Engineer: A phenylalanine in a loop near the N-terminus marks one end of this site on human UPF0696 protein C11orf68.

The target sequence is EDGFTAEHLAAEAMAADMDPWLVFDARTTPATELDAWLAKYPPSQVTRYGDPGSPNSEPVGWIAVYGQGYSPNSGDVQGLQAAWEALQTSGRPITPGTLRQLAITHHVLSGKWLMHLAPGFKLDHAWAGIARAVVEGQLQVAKVSPRAKEGGRQVICVYTDDFTDRLGVLEADSAIRAAGIKCLLTYKPDVYTYLGIYRANRWHLCPTLYESRFQLGGSARGSRVLDRANNVELT

The starting 85-residue minibinder is SPEEIREEIEELLEKAEELLEEAEKLFKEGVDPRKAKELLMEVFLLLWEALRLAEKLGNRELLERAYELIRRAWELLLKLRELLK

Computed backbone of the complex, before any changes:
Amino acid sequence: EDGFTAEHLAAEAMAADMDPWLVFDARTTPATELDAWLAKYPPSQVTRYGDPGSPNSEPVGWIAVYGQGYSPNSGDVQGLQAAWEALQTSGRPITPGTLRQLAITHHVLSGKWLMHLAPGFKLDHAWAGIARAVVEGQLQVAKVSPRAKEGGRQVICVYTDDFTDRLGVLEADSAIRAAGIKCLLTYKPDVYTYLGIYRANRWHLCPTLYESRFQLGGSARGSRVLDRANNVELT
Amino acid sequence: SPEEIREEIEELLEKAEELLEEAEKLFKEGVDPRKAKELLMEVFLLLWEALRLAEKLGNRELLERAYELIRRAWELLLKLRELLK
Repeated sequence: EDGFTAEHLAAEAMAADMDPWLVFDARTTPATELDAWLAKYPPSQVTRYGDPGSPNSEPVGWIAVYGQGYSPNSGDVQGLQAAWEALQTSGRPITPGTLRQLAITHHVLSGKWLMHLAPGFKLDHAWAGIARAVVEGQLQVAKVSPRAKEGGRQVICVYTDDFTDRLGVLEADSAIRAAGIKCLLTYKPDVYTYLGIYRANRWHLCPTLYESRFQLGGSARGSRVLDRANNVELT
Repeated sequence: SPEEIREEIEELLEKAEELLEEAEKLFKEGVDPRKAKELLMEVFLLLWEALRLAEKLGNRELLERAYELIRRAWELLLKLRELLK
């Protein structure tokens, strides 16, 4: 795979952050309105730039659901970036431990489980399951990309508060599986996203911390989770 | 040829830097952050092509130029995100 494809997608994702979002916010909207909202804005039909015949007439960067417990806190992203710049010029080695420590020091601890699905019923069904899990309190925040004109795969991101809290990350994986999701999941801490570090990077860092694979009839969790940094199965 | 590839990389880097400087100016002036974002997306396309070619050629100096421009572009993109979000 071309190693620079991931960097292009990351820049496009960051650009999407800057366009309007379609949000169902459980903190201010009754849960009984969720099904109507999902029917109005299925991610396979919401278009990135407001194409004719789509439910949106304006650009949409992301479709998102915020749970009752959602408390936005990006941490000290400016301080993180300044420390990252200083580190790069310092001559000190840059390792996964270095990134973990930067994230802890600057409180940029969020991360996300990612799944990629083609547009259509399976995507819309998966999203609806995740959105319900968020509104019901099993998950805190999720977003899904809108449909691109070329019709490529779309991404659902399911956030967790602290990538260093392994139990919390595994609980989110379990909640995703309980929502009926069977595809491959990968977990990426937000610190890598904010610093622009993707699969093909000059430091040979691996931004994917965990992989989750569905396992029918296996563990109580319903999945096998691999720690990519240590090549160790967690379940 | 290797010389033709080197010249193509240099043209890509020069154009990317011009657009990046224009985007940085627009951001600093606060006039049209959406235009700055559009310019940045073009900058990234040029820089990734330059990086791909420089890696293929094995030219360390051109690789370092591309990486430095990518770093500057990413920094501006995050500043725009904070402004526009």

Analyst: Every structure and outcome here is a prediction, with no measured affinity behind it.

Engineer: Round one is Leu45Lys + Glu75Arg in the binder. Leu45, on helix 2, touches target His8, while Glu75, on helix 3, has no steady partner. What happens?

Analyst: The pair outperforms the start in silico and is kept. Lys45 still meets His8, and Arg75 forms a salt bridge with target Glu85. Charge pairing may help, though neither substitution is tested alone.

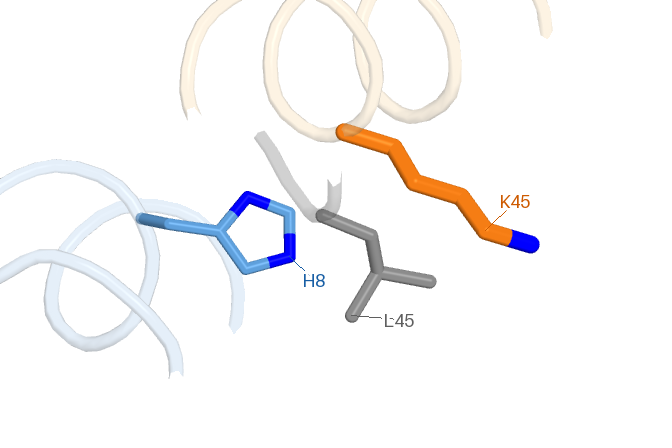
Leu45Lys beside target His8, with the old side chain gray, the new one orange and the target blue. The close-ups each come from a single predicted structure, whose polar contacts are dashed; the text follows the consensus of the predictions, so the two can differ.

Engineer: Next is Glu55Leu + Arg75Glu. Glu55, on helix 2, has no stable contact, and Arg75 holds that bridge.

Analyst: This is predicted to improve binding slightly and becomes the best design so far. The bridge goes, but binder Arg71 pairs with Glu85 instead, and Leu55 rests against target Phe4. Covering that ring plausibly helps.

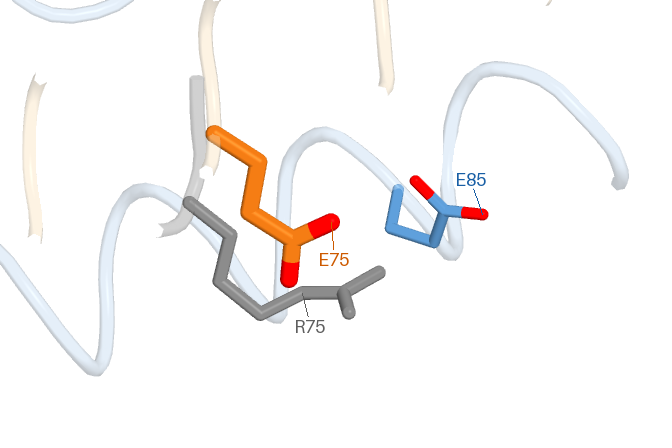
Arg75Glu with target Glu85.

Engineer: What about Trp48Met + Leu55Glu? Trp48, on helix 2, lies against target Phe4, Glu7 and His8, and Leu55 against Phe4.

Analyst: It underperforms in silico and is dropped. Both new residues keep those partners, so the cost may lie in offering them less nonpolar surface.

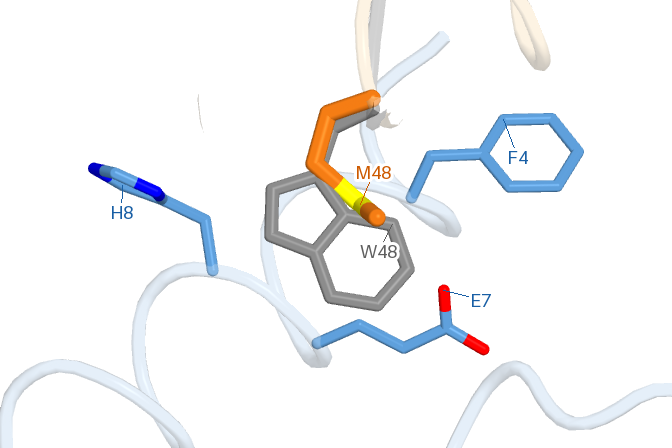
Trp48Met with target Phe4, Glu7 and His8.

Engineer: And Leu51Met + Leu55Glu? Both leucines touch target Phe4.

Analyst: Predicted binding is impaired, so the leucines stay. Both replacements still reach Phe4, although binder Arg52 loses it. The contacts offer no clear explanation.

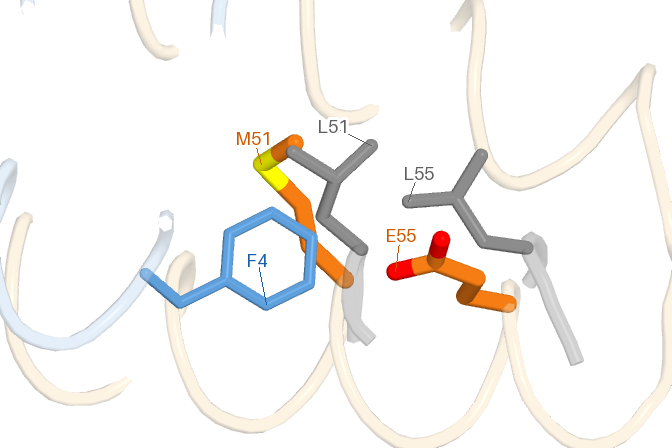
Leu51Met + Leu55Glu with target Phe4.

Engineer: Round five is Leu55Glu + Arg60Glu. Leu55 meets target Phe4, and Arg60, on helix 3, has no steady partner.

Analyst: The prediction is about level, and neither is adopted. Neither glutamate holds the target, and Phe4 trades binder Leu51 and Arg52 for Lys45. Leu55 thus looks dispensable, which casts suspicion on the methionines in the previous two rounds.

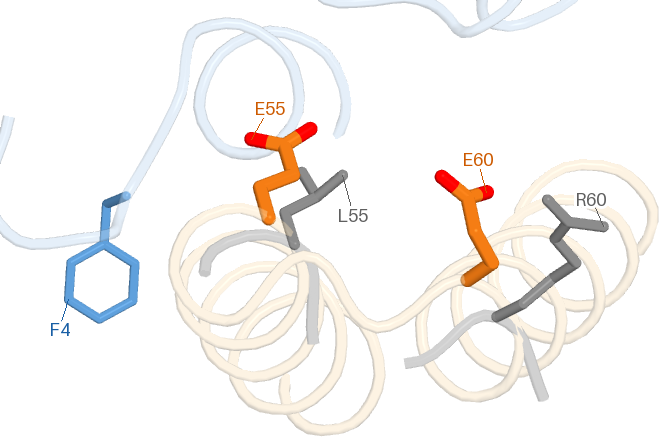
Leu55Glu + Arg60Glu with target Phe4.

Engineer: Then comes Phe44Tyr + Arg52Trp + Glu64Gln + Arg81Val. On helix 2, Phe44 touches target Ala11 and Arg52 touches Phe4. On helix 3, Glu64 pairs with target Arg202, while Arg81 pairs with Asp17 and lies along Met14 and Met18.

Analyst: It underperforms badly in silico and is discarded. The binder cannot be placed with confidence, so there are no new contacts to read. Losing salt bridges or crowding Ala11 could be responsible.

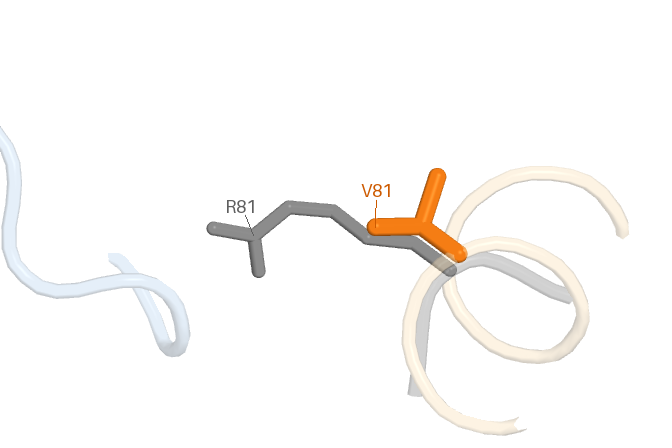
Arg81Val, with the old binder laid onto the new pose and no target residue close enough to draw.

Engineer: How about Lys37Arg + Glu38Met + Leu55Glu + Tyr67Trp + Glu75Gln? Lys37, on helix 2, touches target Met18 and pairs with Asp19, near target Arg48. Leu55 meets target Phe4, and Tyr67, on helix 3, meets Arg202. Neither glutamate has a steady partner.

Analyst: The set is predicted to improve binding and carries forward. Arg37 keeps the lysine's contacts and adds packing and a backbone hydrogen bond at target Ala15. Trp67 spans target Ala200 and Arg202, and Gln75 hydrogen-bonds to target Glu85 and, through its backbone, Gln81. Glu55 still touches Phe4, while Met38 stays unengaged. Broader side chains and added hydrogen bonds may share the credit.

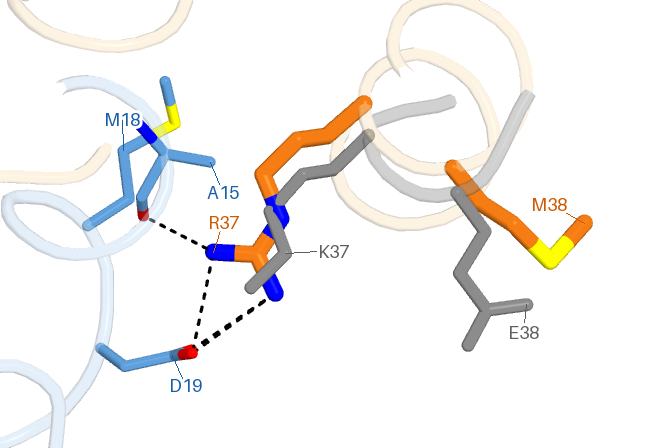
Lys37Arg + Glu38Met with target Ala15, Met18 and Asp19.

Engineer: Round eight is Met38Glu + Glu64Ser. Neither old residue now holds the target steadily.

Analyst: This one underperforms in silico and is set aside. The new residues make no lasting contact either, leaving the result unexplained, though serine is generally a poorer helix former.

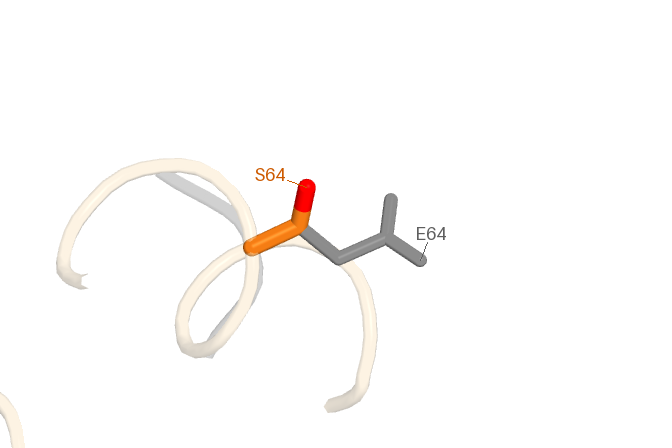
Glu64Ser, with no target residue near enough to draw.

Engineer: What of Glu55Asp + Ile70Val? Glu55 touches target Phe4, and Ile70, on helix 3, has no regular target partner.

Analyst: It outperforms the best design so far in silico and replaces it. Neither shorter side chain engages the target. Elsewhere, binder Trp48 gains a hydrogen bond to target His8, and binder Lys85 one to target Ser74, so the benefit may be indirect.

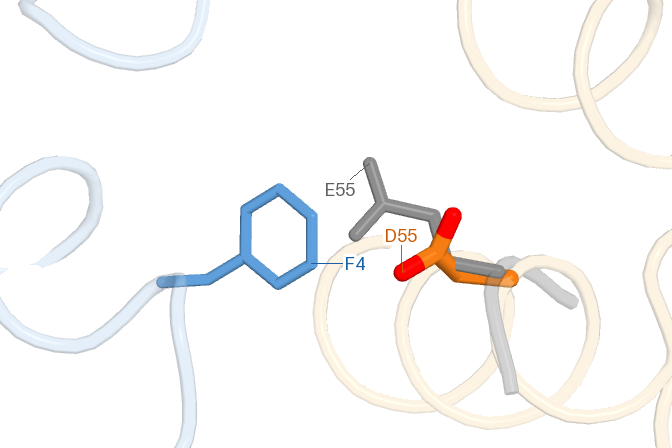
Glu55Asp with target Phe4.

Engineer: Next is Asp55Glu + Arg71Met. Asp55 is unengaged, and Arg71, on helix 3, pairs with target Glu85.

Analyst: Predicted binding is essentially unchanged, so neither is kept. Glu55 regains target Phe4, while Met71 only grazes target Trp84, Leu195, Gly196 and Trp203. New packing by binder Trp48 and Trp67 on target Tyr198 may offset the lost bridge.

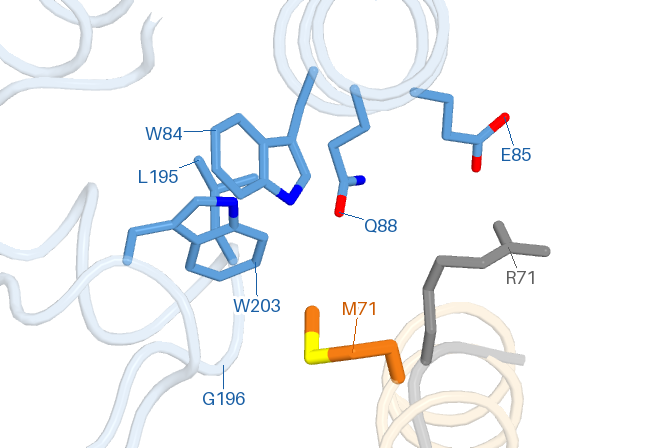
Arg71Met with target Trp84, Glu85, Gln88, Leu195, Gly196 and Trp203.

Engineer: And Trp67Gln + Trp74His + Leu78Val, all on helix 3? Trp67 now touches target Phe4. Trp74 sits among target Ala10, Ala11, Met14, Leu195, Gly196 and Tyr198, hydrogen-bonding to the Tyr194 backbone. Leu78 meets target Met14, Val77, Gln81 and Tyr194.

Analyst: These are predicted to impair binding severely and are rejected. No reliable pose emerges. Histidine probably underfills the largely nonpolar pocket around Trp74, but three side chains shrink together, so blame is uncertain.

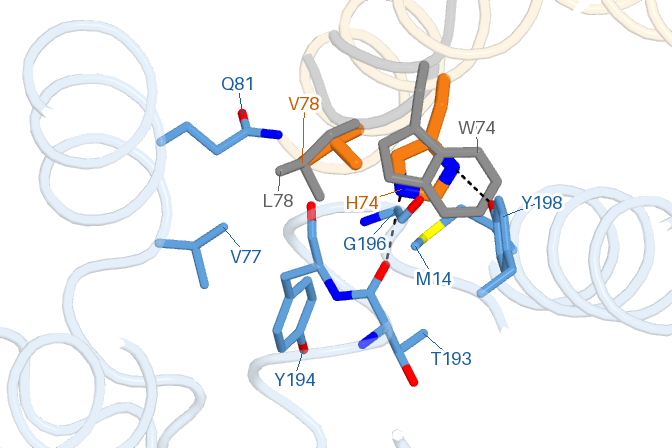
Trp74His + Leu78Val with target Met14, Val77, Gln81, Thr193, Tyr194, Gly196 and Tyr198.

Engineer: Round twelve is Arg71Gln + Gln75Met + Leu78Val. Arg71 and Gln75 both contact target Glu85, Gln75's backbone bonds to Gln81, and Leu78 sits as before.

Analyst: It roughly ties in silico and is not adopted. Gln71 hydrogen-bonds to target Trp84 and the Leu195 backbone, and Met75 lies against both residues and Gln81. Those gains may balance the lost bridge and Val78's failure to reach target Met14 and Val77.

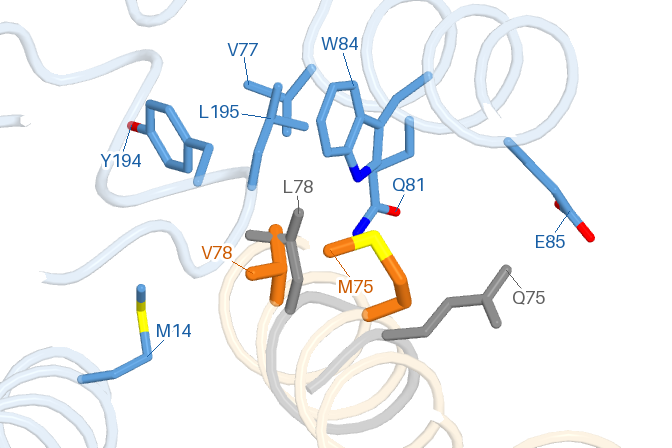
Gln75Met + Leu78Val with target Met14, Val77, Gln81, Trp84, Glu85, Tyr194 and Leu195.

Engineer: What about just Arg71Gln + Leu78Val, starting from the same salt bridge and leucine contacts?

Analyst: That pair underperforms in silico and is dropped. Gln71 merely touches target Trp203, Val78 retains only target Gln81 and Tyr194, and binder Trp74 loses its hydrogen bond. Here the losses seem to go uncompensated.

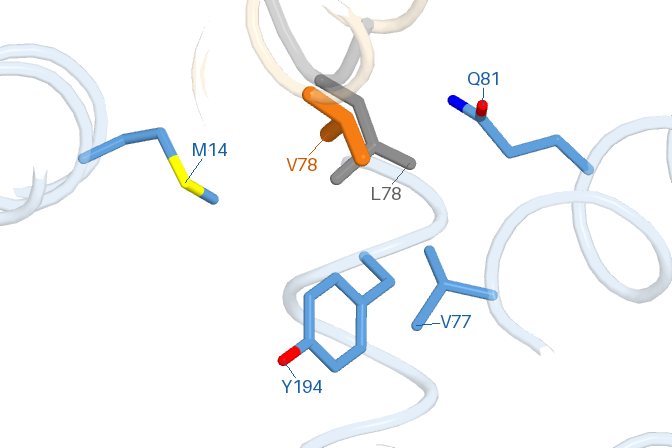
Leu78Val with target Met14, Val77, Gln81 and Tyr194.

Engineer: Then Lys45Leu + Arg71Gln? Lys45 touches target His8, and Arg71 still pairs with Glu85.

Analyst: Predicted binding improves, and both are kept. Leu45 stays on His8. Gln71 hydrogen-bonds to target Trp84 and the Leu195 backbone and touches Trp203, while binder Trp74 adds a bond to the target's Thr193 backbone. That network may help, but both positions give results that vary with the accompanying substitutions.

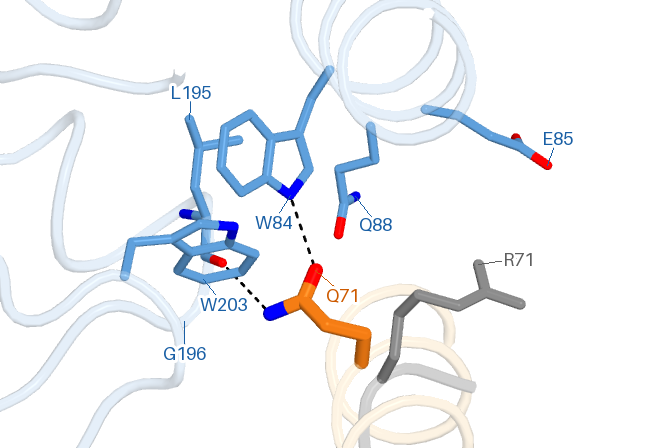
Arg71Gln with target Trp84, Glu85, Gln88, Leu195, Gly196 and Trp203.

Engineer: And Leu78Val alone? Leu78 still meets target Met14, Val77, Gln81 and Tyr194.

Analyst: It makes little difference in silico, so leucine stays. Val78 gives up Met14 and Val77, and binder Gln71 switches its hydrogen bonds to target Gln88 and Arg202. A smaller nonpolar residue appears tolerable in this background.

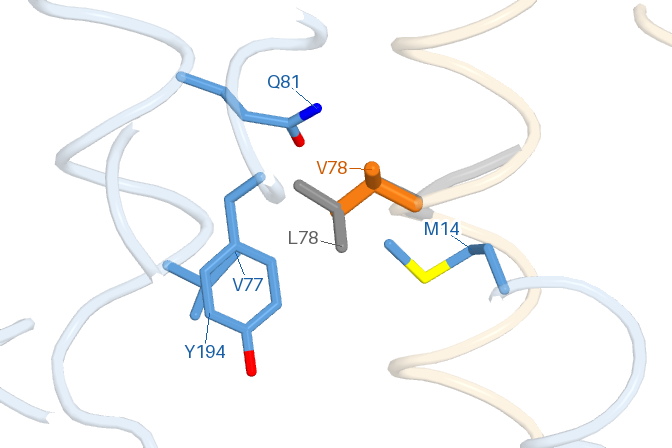
Leu78Val beside target Met14, Val77, Gln81 and Tyr194.

Engineer: Which design comes out best overall?

Analyst: The one from round fourteen, which far outperforms the start in silico and has a confidently predicted interface. It carries Lys37Arg + Glu38Met + Glu55Asp + Tyr67Trp + Ile70Val + Arg71Gln + Glu75Gln.

Its sequence is SPEEIREEIEELLEKAEELLEEAEKLFKEGVDPRKARMLLMEVFLLLWEALRLADKLGNRELLERAWELVQRAWQLLLKLRELLK

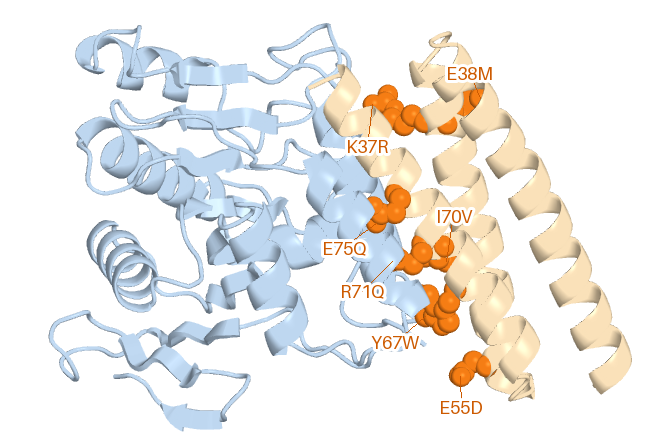
The final complex, with the target pale blue, the binder pale orange and side chains that differ from the start as orange spheres.

Engineer: So what does this target want from a binder?

Analyst: The predictions favor large nonpolar side chains: binder Trp74 between target Met14 and Tyr198, and binder Trp48, Leu51 and Trp67 around target Phe4. They favor arginines at binder positions 37 and 81, facing target Asp19 and Asp17, and glutamines at 71 and 75, hydrogen-bonding to target Trp84 and Gln81. Binder position 55 is permissive, and 78 can take leucine or valine. Most evidence comes from combined substitutions, but it argues against methionine at binder position 48 or 51, shrinking Trp67 and Trp74 together, and stripping several salt bridges at once.